# Substitutions in a minibinder against NADH dehydrogenase [ubiquinone] 1 alpha subcomplex subunit 2

The target was NADH dehydrogenase [ubiquinone] 1 alpha subcomplex subunit 2.

Target sequence: MASVARRFPQHLKELRIHLCQRSPASEGARDWVKTQYVDIKKANPRFPILIRECSGVQPKVYARYEFGQEASADMTGFTTKQVSETIQSLVAQQPK

Starting binder sequence: SEEEEVRREVKLFLKILREGFEGINLLMKEIVKHFVRRQKKKYPGIDLEFIKKAMVAETPEEKKDLEEVFKELAQ

Predicted structure:
């Protein structure tokens, strides 16, 4: 069984990933989505993970938590590993 | 059987892909290619044409995109 992000905590409500379909700055984000998204969604079938491709945007990940709290992280120029670590950090974060 | 498992995994894959994406389809084609390559490695006895037939398009746009992907994979 592939080791992918486990079940997300209940206080995490949504992940959004914005990236450019072509730019070198989004290469790690694109590769993460290509190789990891499906497995993570399988592990969290009811959890919304929304991917948006836009020309000219820098890659960013946004987390929405309970009570309207949000966090985000810039992923410009990150490797796939750095993207994965960034997303894991947002998943593990417990906002006040 | 491997064929039954491939059909099940393809249906789940397409559902997951459709739930997560809005907008431009370039990355979606790459994700489909990656998935198909993984299926061929996981089930070496299952040929590309079987996987293609299992990937049932829901829209004319999906049908066109899948045809392009499988032409590229066959090269």
């Amino acid at each position: 069984m592939a080791s992918v992000a486990r079940r997300f905590p209940q206080h995490l409500k949504e992940l959004r990933i914005h990236l450019c379909q072509r730019s070198p700055a989004s290469e790690g984000a694109r590769d993460w989505v290509k190789t990891q998204y499906v497995d993570i969604k399988k592990a969290n079938p009811r959890f919304p993970i929304l991917i948006r491709e836009c020309s000219g945007v820098q890659p960013k990940v946004y987390a929405r938590y309970e009570f309207g709290q949000e966090a985000s992280a810039d992923m410009t120029g990150f490797t796939t590993k750095q993207v994965s670590e960034t997303i894991q950090s947002l998943v593990a974060q417990q906002p006040k | 059987s491997e064929e039954e498992e491939v059909r099940r995994e393809v249906k789940l894959f397409l559902k997951i892909l459709r739930e997560g994406f809005e907008g431009i389809n370039l990355l979606m084609k790459e994700i489909v290619k990656h998935f198909v390559r993984r299926q061929k490695k996981k089930y070496p006895g299952i040929d590309l044409e079987f996987i293609k037939k299992a990937m049932v398009a829901e829209t004319p746009e999906e049908k066109k995109d899948l045809e392009e992907v499988f032409k590229e994979l066959a090269q």

All structures and effects on binding described here came from computed models of the complex, not from measurements.

## G20V

Replacing the binder's G20 with valine made predicted affinity fall sharply against the starting design, the first reference. In helix 1, the glycine backbone had formed hydrogen bonds with target Y37 and with the backbone of target I51, a strand residue. With valine, the binder could not be placed reliably on the target. A branched side chain probably left too little room for the backbones to meet, and the substitution was dropped.

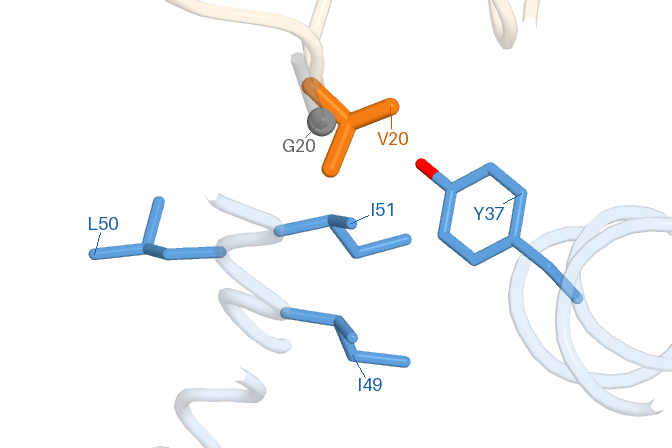
G20V is shown with target Y37, I49, L50 and I51, the old side chain in gray, the new one in orange and the target's residues in blue. Dashes in these pictures mark polar contacts in a single prediction; some don't hold up in repeat predictions, and the text doesn't count them.

## F35W

The F35W variant was expected to be a stronger binder. Phenylalanine at this helix 2 position had no consistent contact with the target, whereas tryptophan just reached target V38. The larger ring may have covered a little more nonpolar surface, although so light a touch is only a partial explanation. This variant became the reference.

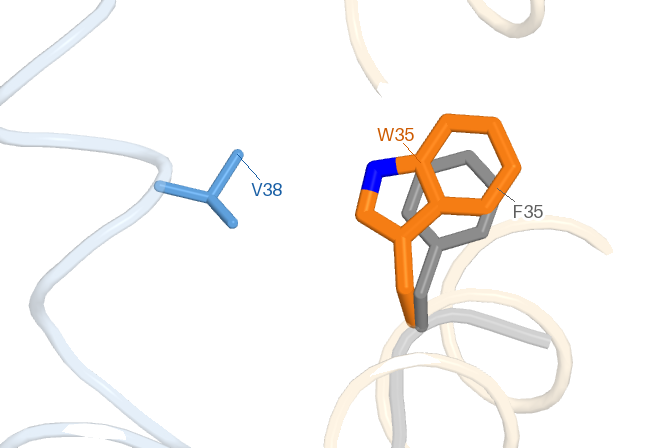
F35W is shown beside target V38.

## N25T

With N25T, predicted affinity rose. The binder's loop asparagine had rested against target E53, while threonine made no persistent target contact in this model, so the contacts did not explain the gain. N25T joined F35W in the reference.

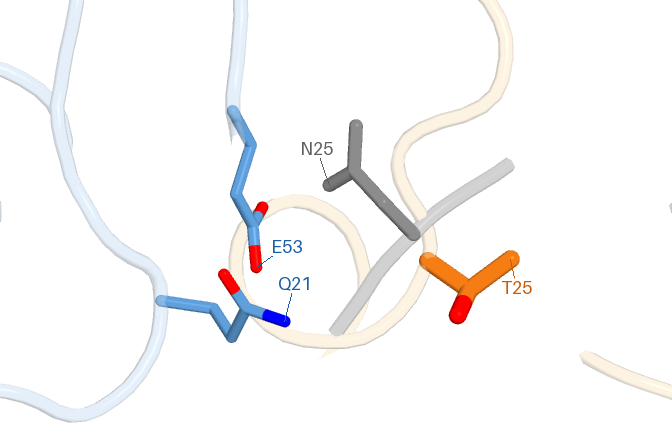
N25T is shown with target Q21 and E53.

## I16L+H34N

The predicted effect of I16L+H34N was negative. In helix 1, binder I16 had nestled among target Y37, V38, K41 and K42. Leucine kept the backbone hydrogen bond to Y37 but packed only against the lysines. In helix 2, binder H34 had lain against target K34 and T35, and the smaller asparagine reached only K34.

Binder E19 gained packing against target K41, but thinner coverage of the target helix may have outweighed it. Neither substitution could be blamed alone, and neither was kept.

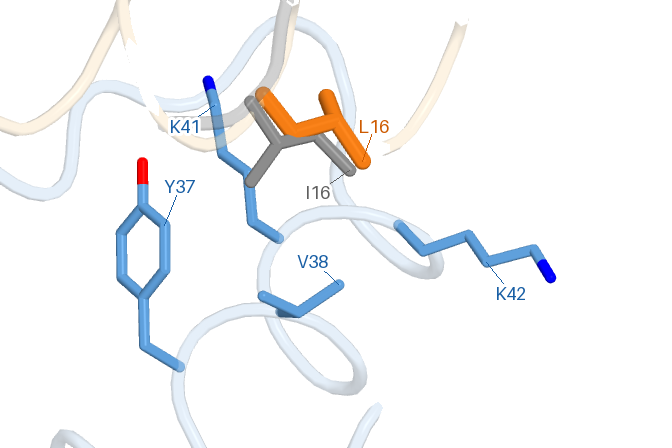
I16L is shown with target Y37, V38, K41 and K42.

## G20S

G20S was expected to give a much weaker binder. Serine preserved the backbone pairing with target I51, and it both hydrogen-bonded to and pressed against target Y37. Its neighbours fared worse: binder I16 lost its backbone hydrogen bond to target Y37 and its contact with V38, and binder E19 lost its salt bridge to target K41. Even a small side chain appeared to disturb the seating of helix 1, so the reference retained glycine.

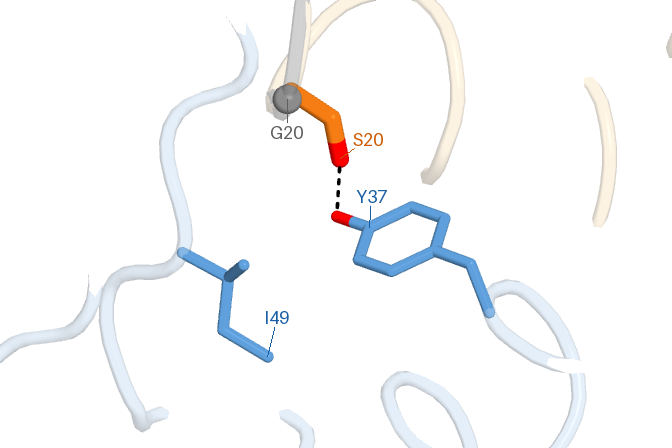
G20S is shown next to target Y37 and I49.

## I24L

Predicted affinity was essentially unchanged by I24L. Neither isomer made a lasting target contact from this binder loop position, which was consistent with its shape mattering little. Isoleucine stayed in the reference.

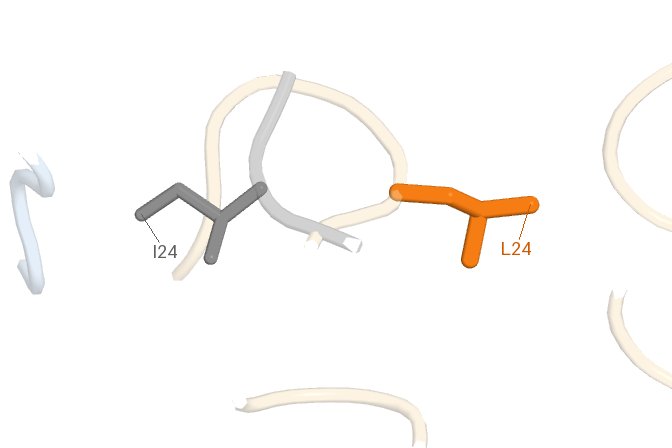
I24L is shown with the old binder laid onto the new pose and no target residue near enough to draw.

## I16E+R38K

For I16E+R38K, the predicted effect was strongly negative. Binder E16 retained the backbone hydrogen bond to target Y37 and still lay against K41 and K42, but no longer packed against Y37 or V38. In helix 2, binder R38 had formed a salt bridge with target D39, whereas lysine found no stable partner.

A carboxylate is costly to place near nonpolar surface, and lysine has the charge of arginine without its reach or its broad hydrogen-bonding group. Either change could have contributed, and both were discarded.

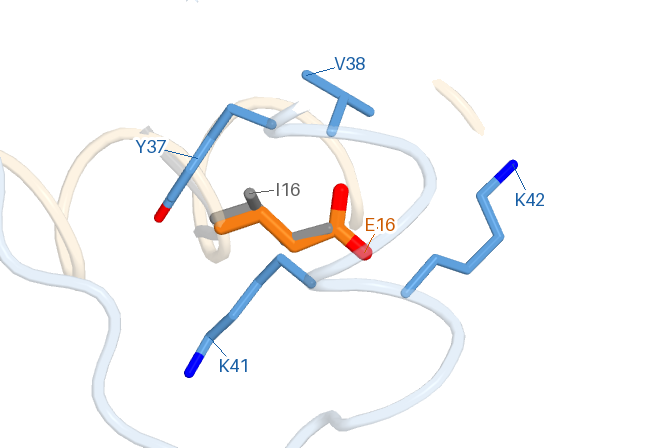
I16E is shown among target Y37, V38, K41 and K42.

## L12W+G20T

Predicted affinity fell steeply with L12W+G20T. In helix 1, tryptophan extended the contact of position 12 from target K42 to V38 and K41 as well. Threonine kept the backbone pairing with target I51, hydrogen-bonded to Y37 and leaned on both. Binder I31 and W35 also gained packing against target V33 and V38, respectively.

However, binder I16 lost target K42, binder F21 lost target Y37, and the salt bridge from binder E19 to target K41 disappeared. Added contacts thus did not guarantee a better fit. The earlier results at position 20 made threonine the likelier cause, although this variant did not isolate it. The reference stood.

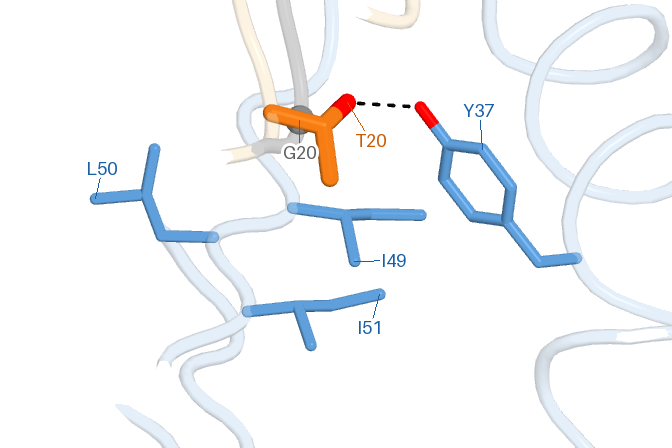
G20T is shown with target Y37, I49, L50 and I51.

## M28A+I31V

The M28A+I31V variant was expected to be a much stronger binder. Both substitutions shortened side chains in helix 2. M28 had made no regular target contact, and alanine only grazed target E53. I31 had rested on target K34, while valine sat against V33 instead. Relative to the reference, binder E19 gained packing against target K41, and binder F21 against target V33.

Removing bulk may have let the binder settle more closely, though the credit could not be divided between the substitutions. Both were carried forward with F35W and N25T. In this new reference, binder T25 touched target E53 and hydrogen-bonded to it.

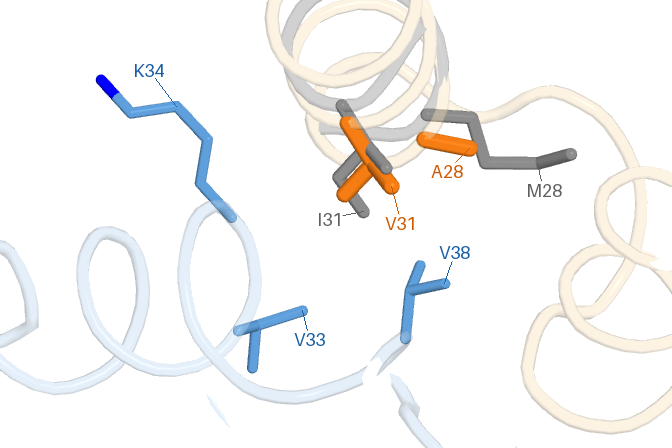
I31V and M28A are shown with target V33, K34 and V38.

## F21V+T25Y

Combining F21V and T25Y caused a large fall in predicted affinity. From the binder's loop, F21 had spanned target V33, Y37 and I51, a hydrophobic patch where helix meets strand. Valine reached only I51. Tyrosine at position 25 lost the hydrogen bond to target E53 and merely brushed that residue.

The surrounding contacts shifted too. Binder E22 gained backbone pairing with target I51 and E53, and binder I24 met E53, while target R52 lost its hydrogen bond from the G20 backbone and its packing with E22. Uncovering the hydrophobic patch was a plausible cause of the fall, but the bulky tyrosine could also have contributed. The pair was not adopted.

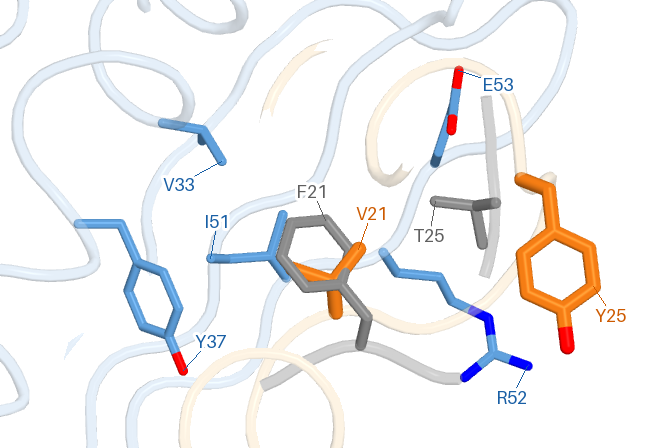
F21V and T25Y are shown with target V33, Y37, I51, R52 and E53.

## R7E+D47S

The predicted effect of R7E+D47S was neutral. Binder position 7, in helix 1, and position 47, in a loop, had no sustained target contact before or after. These charge changes presumably lay too far from the interface to matter, and the reference was left alone.

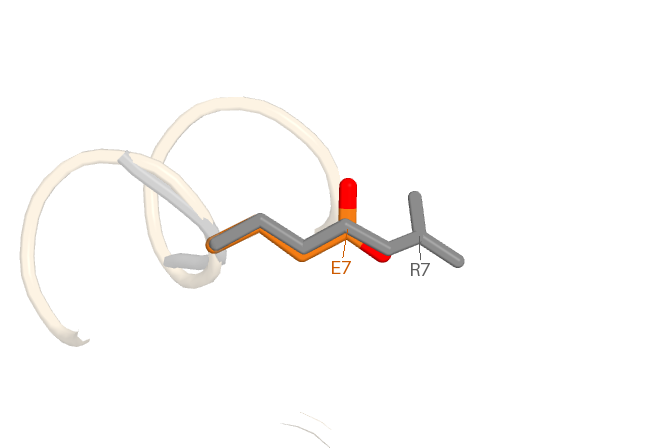
R7E is shown with no target residue close enough to draw.

## E22S+L26E

E22S+L26E left predicted affinity about level. Binder E22, in the loop, had lain along target R52 and formed a salt bridge with it, whereas serine hardly reached it. Binder L26, in helix 2, had packed against target Q21, and glutamate only skimmed Q21 and E53. The original contacts seemed dispensable, perhaps because water competes well for such polar partners, although opposing effects could not be excluded. Neither substitution was retained.

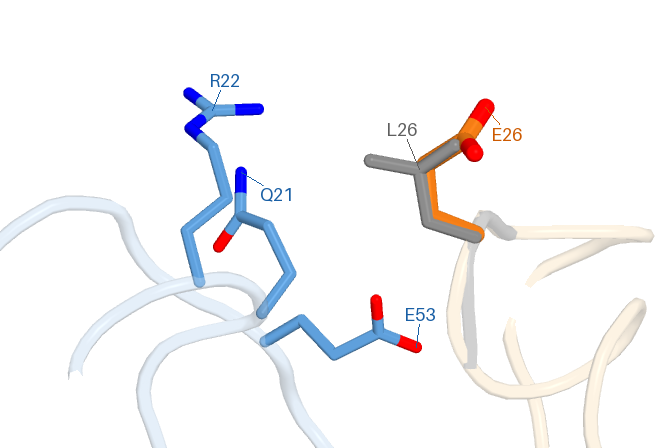
L26E is shown near target Q21, R22 and E53.

## T25S

The T25S variant was expected to bind about as well as the reference. Serine kept the hydrogen bond to target E53 but lacked threonine's packing against it. This suggested that the extra methyl group added little at this loop position. Threonine remained.

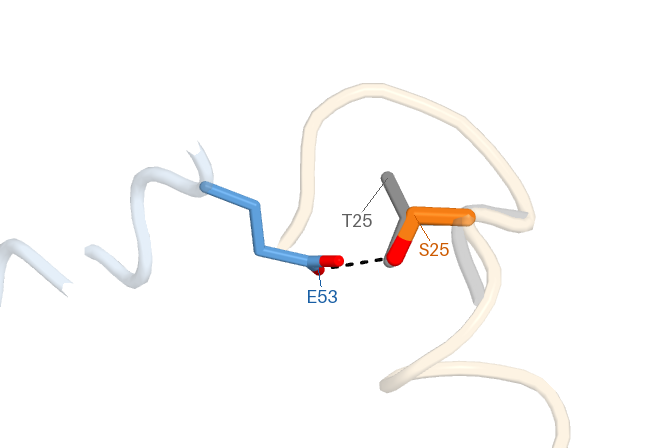
T25S is shown beside target E53.

## L12Y

With L12Y, predicted affinity scarcely moved. Tyrosine rested against target K42 as leucine had. Binder W35 gained packing against target V38, while binder I16 lost packing against target Y37 and K42, and binder E19 against K41. The interface apparently absorbed the larger ring through small adjustments with no net benefit, so leucine was kept.

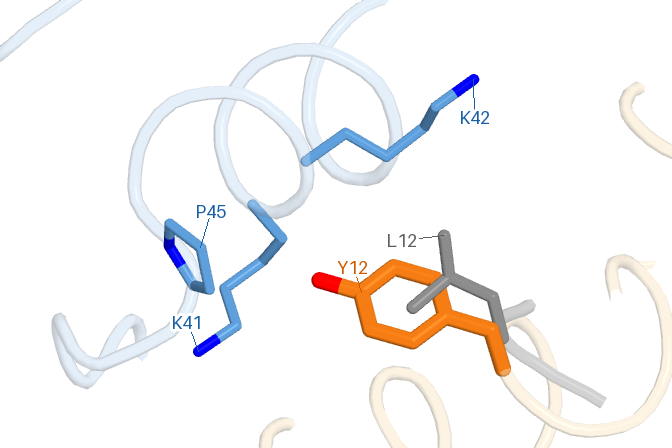
L12Y is shown with target K41, K42 and P45.

## I16F

I16F had no appreciable predicted effect. Phenylalanine preserved the backbone hydrogen bond to target Y37 and the contacts with K41 and K42, and it traded packing against Y37 and V38 for the target's loop residue P45. Elsewhere, binder E30 gained contact with target K34 and binder W35 with target V38, while binder L12 and E19 lost their packing against the target's lysines.

Leucine and glutamate at position 16 had also given up packing against Y37 and V38, so that loss alone did not account for the earlier falls. The ring may have compensated, or the accompanying substitutions may have done the earlier damage. Isoleucine was retained.

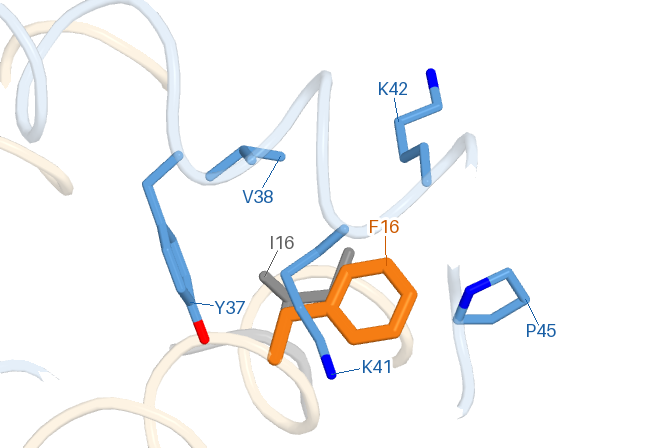
I16F is shown with target Y37, V38, K41, K42 and P45.

## E22W

Predicted affinity held steady with E22W. Tryptophan lay against target R52 but could not form glutamate's salt bridge. An aromatic ring can interact favorably with arginine, yet the variant carrying serine here had also been neutral. The simpler inference was that this binder position was tolerant and its salt bridge contributed little. The reference did not change.

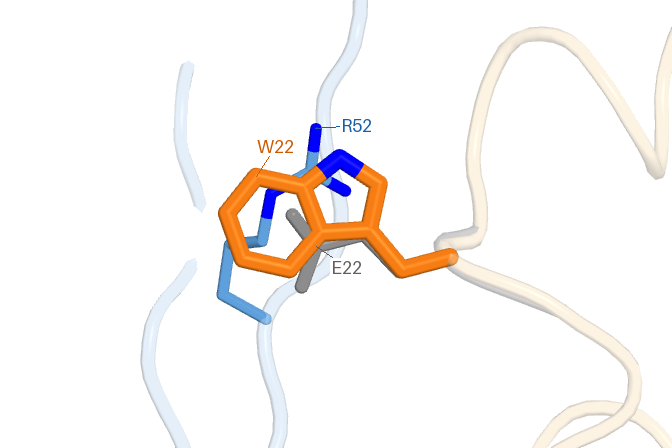
E22W is shown beside target R52.

## The best design: N25T+M28A+I31V+F35W

The highest-ranked design carried N25T+M28A+I31V+F35W. It was expected to be a much stronger binder than the starting design, and its interface was modelled with confidence.

Final binder sequence: SEEEEVRREVKLFLKILREGFEGITLLAKEVVKHWVRRQKKKYPGIDLEFIKKAMVAETPEEKKDLEEVFKELAQ

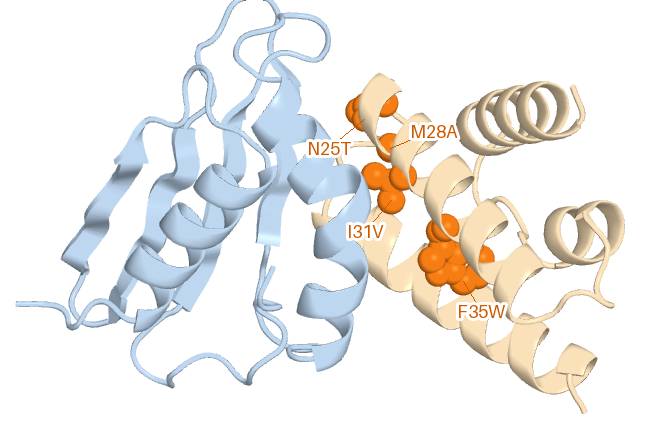
The whole final complex is shown with the target in pale blue, the binder in pale orange and the side chains that differ from the start as orange spheres.

## What the predictions favored for this target

The clearest preference was for glycine at binder position 20, whose backbone paired with target I51 and hydrogen-bonded to Y37 and R52. Around it, the best model used hydrophobic side chains: binder F21 across target V33, Y37 and I51, binder L27 against target L19, R30, V33 and E53, and binder L12, F13 and I16 along the target helix. Binder E19 and R38 supplied charges complementary to target K41 and D39, and binder H34 covered target K34 and T35. Of these, F13, E19 and L27 were never varied.

The predictions also favored a small hydroxyl side chain at binder position 25, facing target E53, the compact pair of A28 and V31, and tryptophan at position 35. Binder positions 7, 22, 24, 26 and 47 tolerated the changes tried, as did position 12 with tyrosine and position 16 with phenylalanine.

The change to avoid above all was adding a side chain at position 20. With less certainty, because they were tested only in pairs, the predictions also argued against shrinking F21, placing a bulky ring at 25, using leucine or glutamate at 16, and giving up the contacts of H34 or R38.